# Substitutions in a minibinder against a DUF4242 protein

An arginine on a target loop was the landmark of this site, offering both a positive charge and a long side chain to lie against. Nearby were a hydrophobic patch and a helix bearing alanines among polar residues. The target was the DUF4242 domain-containing protein of Alsobacter soli, and its partner was a 92-residue minibinder.

Target sequence: MRHYIIERNIPRVGSLDRDQLRAAAAKSNECLREIGFDIQWVESFVTADKLFCHYLADSPETIRRHAEMSGFPATVITEVKKRIDPTTASPAM

Starting binder sequence: SSSLEKRVDEALDEMAKKYKGKFDKKAAMDLFKEVKKSDDEDEEKNVLKRLKKLLKKLDGISKDEISALFFYFNVMFAVSQEEKKKAKKLSS

Predicted complex (target, then binder):
């Protein structure tokens, strides 16, 4: 499976409270279970007007199917090729 | 709940400005109130279908604009179902 970052443009999504975000997560989880093992949700970051969601999926088409099923926007789907963190600065020299 | 209606009302106001009288904000808000009262997923799907028809009358509306409103409608339905379950437990 490949890693993807999904951008979801949702005006004022950052103003949702915990119960509203829980309801959104529950809906997403229902749709993930219906699709099965070809897709997994890792985490999402909620900003003022956009979500950045980290997913594992077989293809962008599986991500679009989840978006259609859930009614959540999938504005941009970007494949993650590599991860870096502060330890990446450690030289191999 | 009431904060969610406020967020949707604000989003619909922005659409009314963008589409300058072609967008029927009152019809969209009425549909939002219907989804809040919906008893099951079939009723929710019927409301979302009518919302999509309303939005597709707008020239240049994007899938993202439709999906953003669908997100809020789905959240309202889910919150409403949780509140109904809570009220049922208290009454039984």
């Amino acid at each position: 499976m490949r890693h993807y970052i999904i951008e979801r443009n949702i005006p004022r999504v950052g103003s949702l409270d915990r119960d509203q975000l829980r309801a959104a997560a529950a809906k997403s989880n229902e749709c993930l279970r219906e699709i099965g093992f070809d897709i997994q949700w890792v985490e999402s970051f909620v900003t003022a007007d956009k979500l950045f969601c980290h997913y594992l999926a077989d293809s962008p088409e599986t991500i679009r199917r989840h978006a259609e099923m859930s009614g959540f926007p999938a504005t941009v789907i970007t494949e993650v090729k590599k991860r870096i963190d502060p330890t990446t600065a450690s030289p191999a020299m | 709940s009431s904060s969610l209606e406020k967020r949707v009302d604000e989003a619909l106001d922005e659409m009314a400005k963008k589409y300058k009288g072609k967008f029927d904000k009152k019809a969209a808000m009425d549909l939002f109130k219907e989804v809040k009262k919906s008893d099951d997923e079939d009723e929710e799907k019927n409301v979302l279908k009518r919302l999509k028809k309303l939005l597709k009358k707008l020239d240049g509306i994007s899938k993202d604009e439709i999906s953003a409103l669908f997100f809020y409608f789905n959240v309202m339905f889910a919150v409403s179902q949780e509140e109904k379950k809570k009220a049922k437990k208290l009454s039984s």

All structures and binding changes described here were computed, not measured.

Binder helix 4 made most of the contacts, while helix 1 met the landmark, target Arg12. Each candidate carried substitutions in the binder and was compared with the template, the best design so far, initially the starting sequence.

## p.Glu44Leu, p.Phe71Leu and p.Val75Pro

On helix 4, binder Phe71 nestled among target Ile10, Val13, Leu16, Ala24 and Phe72, and binder Val75 rested on target Gln20 and Ala24. Binder Glu44, on helix 3, had no stable partner.

Predicted affinity fell sharply, and the binder could not be placed reliably. Proline probably disturbed the helix, and leucine may have underfilled the patch, but their effects were not separated.

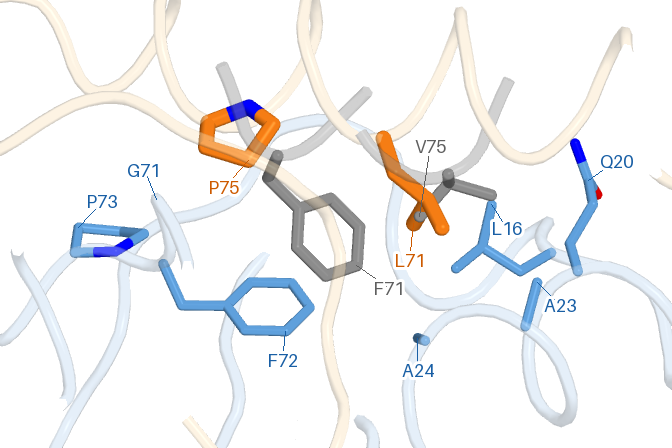
Binder p.Phe71Leu and p.Val75Pro near target Leu16, Gln20, Ala24 and Phe72, with old side chains gray, new ones orange and target residues blue. Here and below, any dashes link polar atoms that lie close in one sampled model; the text counts only contacts that most of the models share.

## p.Ala68Asn and p.Val79Trp

Binder Ala68 grazed target Asn9, Ile10, Pro11 and Pro73; farther along helix 4, binder Val79 lay against target Gln20.

The pair was predicted to weaken binding. Tryptophan only brushed target Asp19 and Ala23, asparagine no longer reached target Pro73, and binder Asp64 lost its packing on target Thr75. Either larger side chain may have unseated the helix.

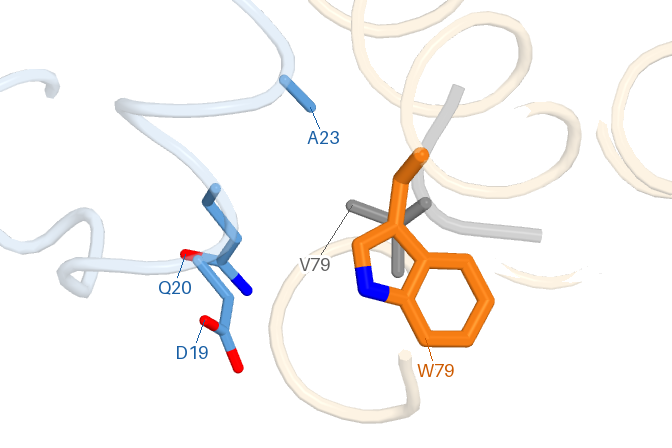
Binder p.Val79Trp beside target Asp19, Gln20 and Ala23.

## p.Glu14Arg, p.Asn74Asp and p.Val75Ala

Binder Glu14 formed a salt bridge with target Arg12, binder Asn74 hydrogen-bonded to the backbone of target Ser70, and binder Val75 covered target Gln20 and Ala24.

A large drop in predicted affinity followed, with no dependable binding geometry. Each substitution offered a possible cause: arginine could repel target Arg12, aspartate lacked asparagine's hydrogen-bond donor, and alanine supplied less packing surface.

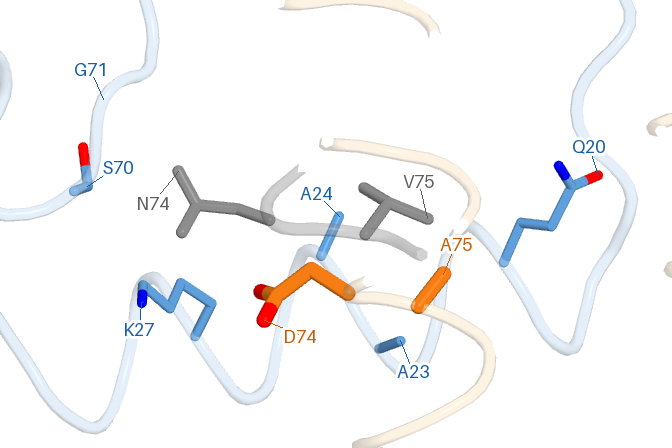
Binder p.Val75Ala and p.Asn74Asp with target Gln20, Ala24 and Ser70.

## p.Ser1Thr, p.Asp64Ser and p.Phe71Ile

The binder's terminal Ser1 skimmed target Gln20, its Asp64 on helix 4 leaned on target Thr75, and its Phe71 occupied the hydrophobic patch.

This candidate was predicted to bind far more weakly, and its position on the target became uncertain. As with leucine, an aliphatic side chain may have been a poor replacement for the broad ring, although the accompanying substitutions could have contributed.

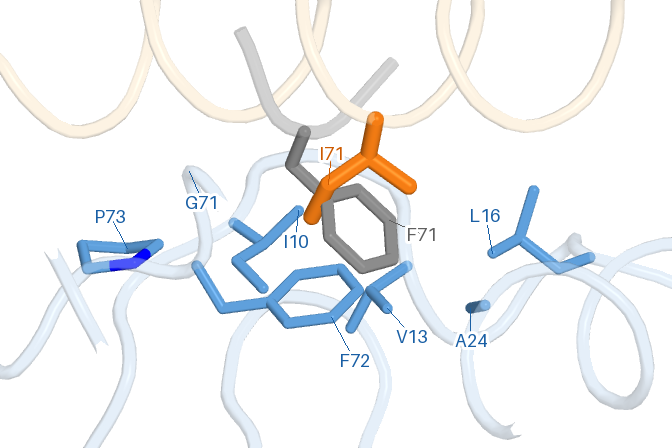
Binder p.Phe71Ile among target Ile10, Val13, Leu16, Ala24 and Phe72.

## p.Ala11Val

Binder Ala11, on helix 1, made no consistent contact with the target.

Predicted affinity rose, and this candidate became the template. Valine lightly touched target Pro11 and Arg12, suggesting that its extra methyl groups helped close a gap between helix and loop.

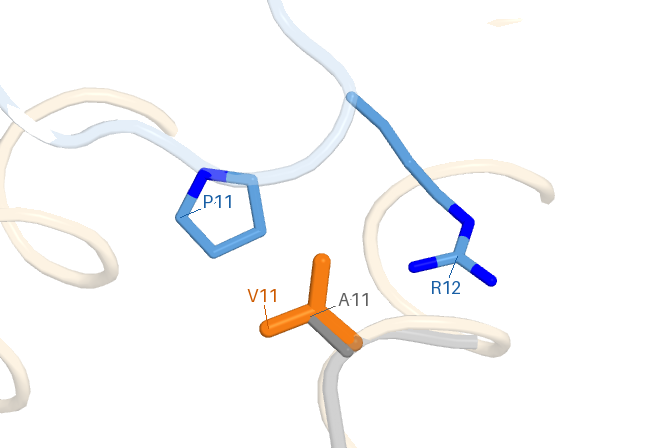
Binder p.Ala11Val beside target Pro11 and Arg12.

## p.Ser1Gly and p.Arg7Gln

In the new template, binder Ser1 grazed target Gln20, and binder Arg7, on helix 1, brushed target Arg12 and Ser15.

Predicted binding was essentially unchanged, so neither substitution was kept. Glutamine settled against target Ser15, while glycine had no lasting contact. These peripheral changes were apparently small or offset each other.

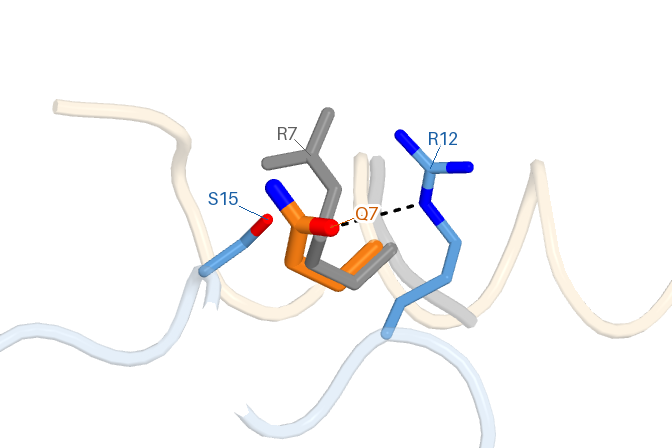
Binder p.Arg7Gln near target Arg12 and Ser15.

## p.Glu10Tyr

Binder Glu10, on helix 1, lay along target Arg12 and formed a salt bridge with it.

The substitution was predicted to weaken binding. Tyrosine preserved the packing without the charge pair. The lost bridge need not have been the cause, since a bulky, rigid ring may have fitted here less well than a flexible chain.

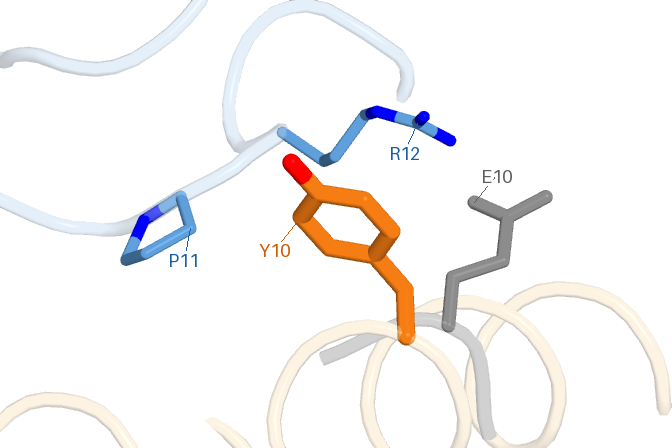
Binder p.Glu10Tyr with target Pro11 and Arg12.

## p.Arg7Val and p.Glu14Asp

Binder Arg7 made glancing contact with target Arg12 and Ser15, and binder Glu14 now only just reached that same arginine.

Together the substitutions raised predicted affinity, and both entered the template. Binder Asp14 formed a salt bridge with target Arg12, and binder Val7 skimmed target Arg12, Ser15 and Leu16. Binder Val11 and Tyr72 also gained packing on target Arg12 and Leu16, respectively. Shorter side chains and less positive charge may have let the target sit closer.

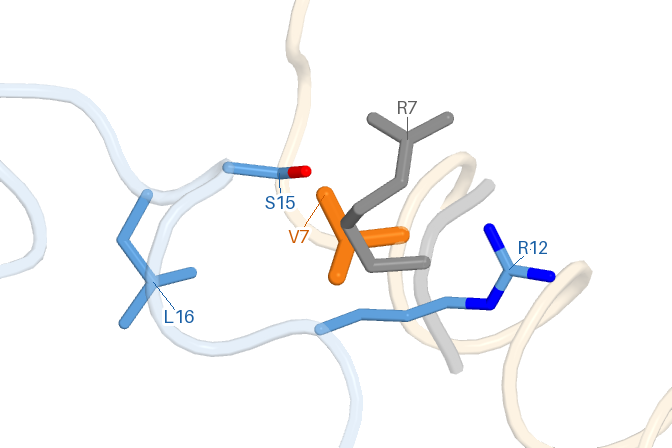
Binder p.Arg7Val near target Arg12, Ser15 and Leu16.

## p.Ser67Met

Binder Ser67, on helix 4, rested against target Pro73.

Predicted affinity held steady, and the template stayed. Methionine touched target Gly71 as well as Pro73, and binder Tyr72 gained a hydrogen bond to the backbone of target Arg12. Binder Asp64 lost its hydrogen bond to target Thr75, however, perhaps cancelling those gains.

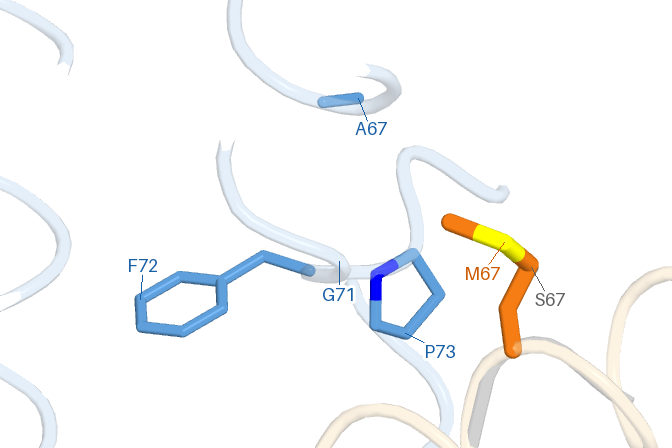
Binder p.Ser67Met beside target Gly71, Phe72 and Pro73.

## p.Glu83Ala

Binder Glu83, late in helix 4, had no regular partner on the target.

Predicted binding scarcely changed, and the substitution was not retained. Alanine likewise made no stable contact. The neighbouring salt bridge between binder Glu82 and target Arg22 disappeared, suggesting that it contributed little.

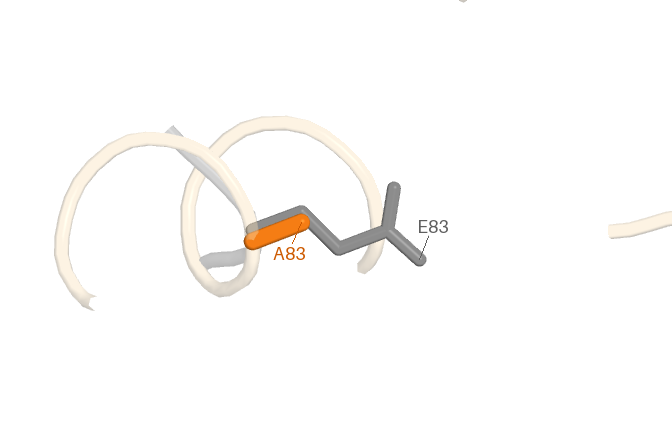
Binder p.Glu83Ala, with no target residue near enough to be drawn.

## p.Glu41Lys, p.Tyr72Val and p.Glu82Asp

Binder Tyr72 pressed against target Ile10 and Leu16 and hydrogen-bonded to the backbone of target Pro11 and Val13. Binder Glu41, on helix 3, faced the like charge of target Glu30, while binder Glu82 paired with target Arg22.

Predicted affinity fell steeply. Lysine formed a salt bridge with target Glu30, but neither valine nor aspartate held a contact. Losing tyrosine was the likeliest cause, because valine had neither its reach nor its hydroxyl, though that substitution was never tested alone.

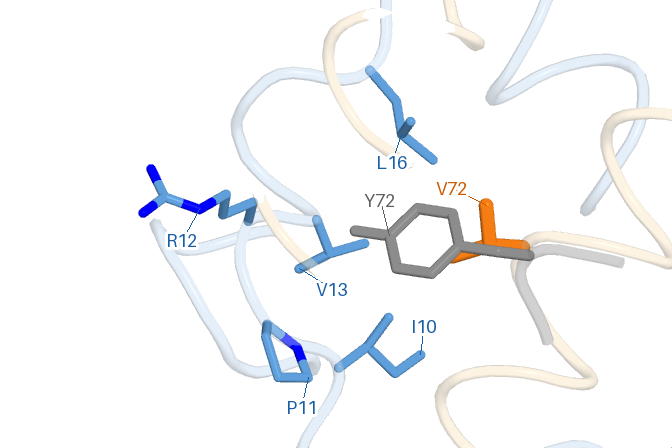
Binder p.Tyr72Val with target Ile10, Pro11, Val13 and Leu16.

## p.Glu82Gln

This substitution removed the charge of binder Glu82, the salt-bridge partner of target Arg22, while preserving its size.

The candidate was predicted to bind about as well as the template, which remained in place. Glutamine made no persistent contact. The bridge therefore appeared dispensable, as often happens where water competes for charged groups.

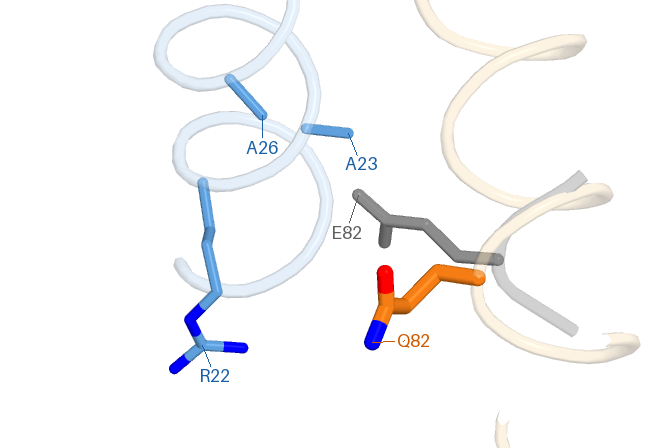
Binder p.Glu82Gln near target Arg22, Ala23 and Ala26.

## p.Glu10Gln and p.Phe70Gln

Binder Glu10 met target Arg12 through both packing and charge, whereas binder Phe70, on helix 4, only grazed target Gly71.

Predicted affinity stayed level, and neither substitution was adopted. Both glutamines kept the former contacts apart from the salt bridge. Neither the charge of binder Glu10 nor the ring of binder Phe70 seemed essential.

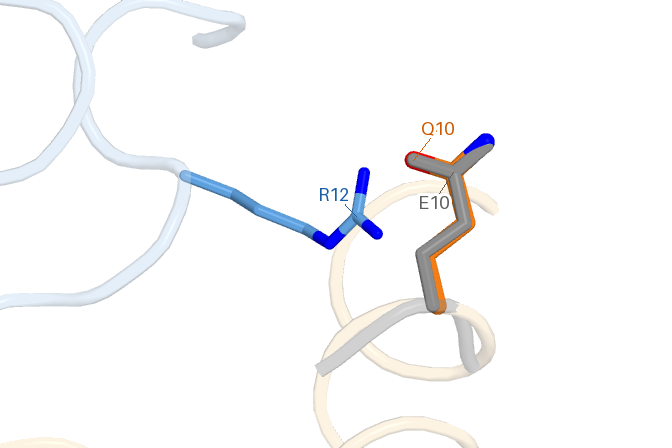
Binder p.Glu10Gln beside target Arg12.

## p.Ser67Lys

Binder Ser67, lying against target Pro73, was exchanged for a long, positive side chain.

No appreciable change in binding was predicted, so serine stayed. Lysine formed a salt bridge with target Glu68 and lay across target Phe72 and Pro73. The cost of ordering and partly desolvating it may have consumed the benefit.

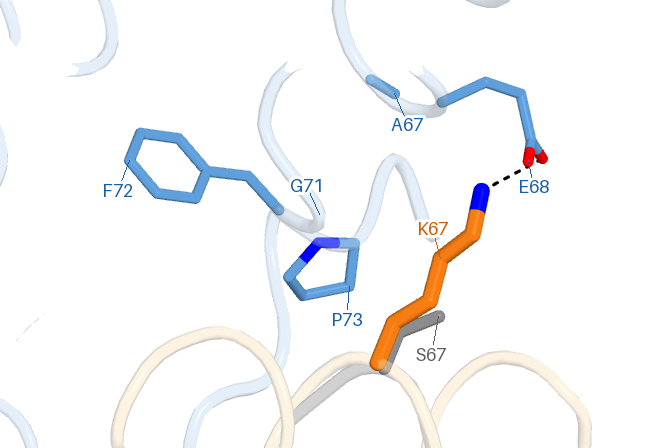
Binder p.Ser67Lys with target Glu68, Phe72 and Pro73.

## p.Glu41Lys, p.Asn74Ser and p.Val79Leu

Binder Glu41 sat near target Glu30, binder Asn74 hydrogen-bonded to the backbone of target Ser70, and binder Val79 lightly touched target Gln20 and Ala23.

The combination was predicted to strengthen binding and became the template. Lysine replaced a like-charge pairing with a salt bridge to target Glu30, and leucine packed more fully against target Gln20 and Ala23. Serine gave up the hydrogen bond and merely brushed target Lys27 and Ser70. Better charge matching and packing plausibly outweighed that loss, but no single substitution could be credited.

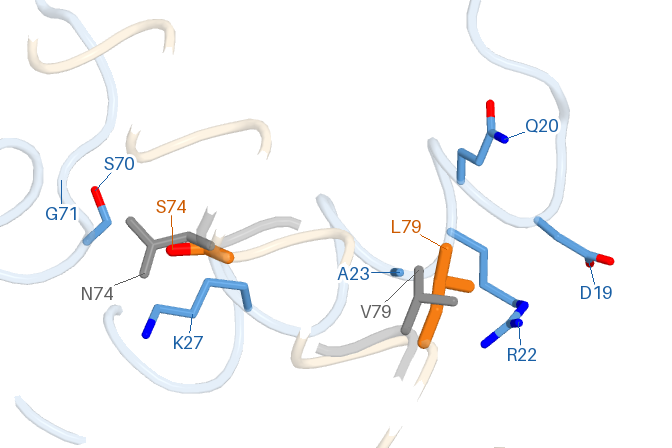
Binder p.Val79Leu and p.Asn74Ser near target Gln20, Ala23, Lys27 and Ser70.

## p.Glu10Lys

This substitution reversed the charge of binder Glu10, which still lay against target Arg12 and bridged to it.

Predicted affinity was about the same, and glutamate was kept. Lysine lost the bridge but maintained the packing. Taken with glutamine and tyrosine, this suggested that a flexible, unbranched stem mattered more here than charge.

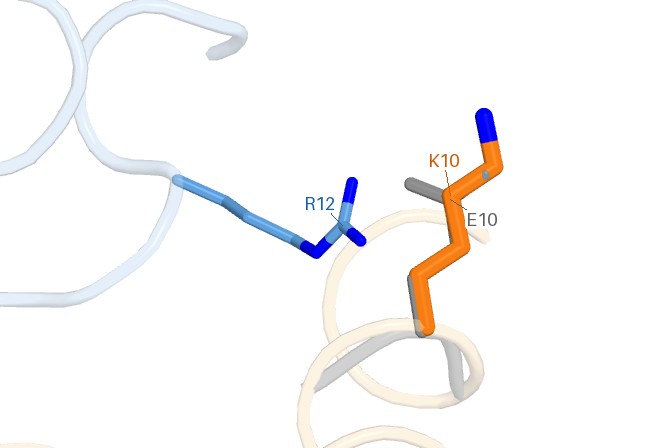
Binder p.Glu10Lys beside target Arg12.

## p.Ala78Lys and p.Leu79Ile

On helix 4, binder Ala78 skimmed target Ala23, and binder Leu79 covered target Gln20 and Ala23.

The pair left predicted binding much as it was and was not carried forward. Isoleucine preserved leucine's contacts, while lysine stretched over target Ala23 and Ala26 to form a salt bridge with Glu30. Binder Lys41 lost its own bridge to that glutamate, and binder Val75 lost packing on target Gln20, so contacts were apparently traded rather than added.

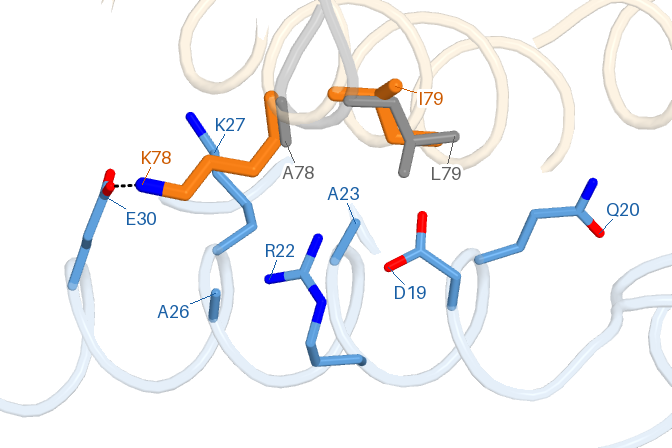
Binder p.Leu79Ile and p.Ala78Lys with target Gln20, Ala23, Ala26 and Glu30.

## p.Asp64Glu and p.Ala68Leu

Binder Asp64 touched and hydrogen-bonded to target Thr75, while binder Ala68 grazed target Asn9, Ile10, Pro11 and Pro73.

Predicted affinity fell. Glutamate kept aspartate's interactions, and leucine pressed against target Ile10 and Pro11. Binder Ala78 and Leu79 gained packing, but binder Val11 lost its packing on target Arg12. The contacts did not clearly explain the decline, although added bulk may have shifted the binder.

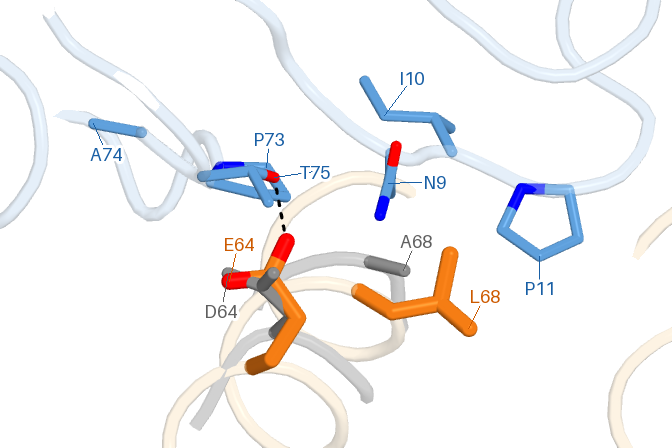
Binder p.Asp64Glu and p.Ala68Leu near target Ile10, Pro11 and Thr75.

## The resulting design

The best design carried p.Arg7Val, p.Ala11Val, p.Glu14Asp, p.Glu41Lys, p.Asn74Ser and p.Val79Leu. Its interface was modelled with confidence, and it was predicted to bind far more strongly than the starting design.

Final binder sequence: SSSLEKVVDEVLDDMAKKYKGKFDKKAAMDLFKEVKKSDDKDEEKNVLKRLKKLLKKLDGISKDEISALFFYFSVMFALSQEEKKKAKKLSS

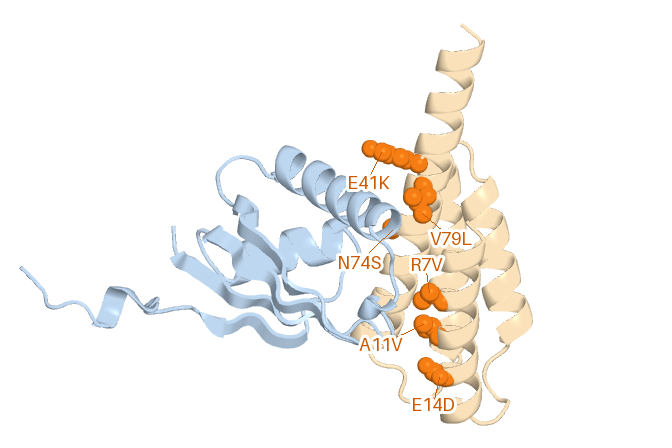
The whole final complex, with the target pale blue, the binder pale orange and side chains differing from the start as orange spheres.

## What the predictions favored

The predictions favored an aromatic centre on binder helix 4: Phe71 in the hydrophobic patch, and Tyr72 combining packing with hydrogen bonds to the target loop's backbone. Binder Val75 and a leucine or isoleucine at position 79 continued that surface over target Gln20, Ala23 and Ala24. Every candidate that replaced binder Phe71, Tyr72 or Val75 suffered a large predicted loss, although each also carried other substitutions.

Around target Arg12, the favored binder had compact valines at positions 7 and 11, aspartate at 14, and a flexible side chain, charged or neutral, at 10. Only the valine at 11 was shown to raise predicted affinity by itself. A lysine at binder position 41 complemented target Glu30, but a candidate with another lysine facing it gained nothing. Binder positions 67, 70, 82 and 83 tolerated the replacements tried.

The predictions argued against tyrosine at binder position 10 and, less directly, against proline within helix 4, enlargement of position 68 and tryptophan at 79. Overall, they favored an intact aromatic centre with modestly sized hydrophobic residues around it, and gave little reward for extra salt bridges at the rim.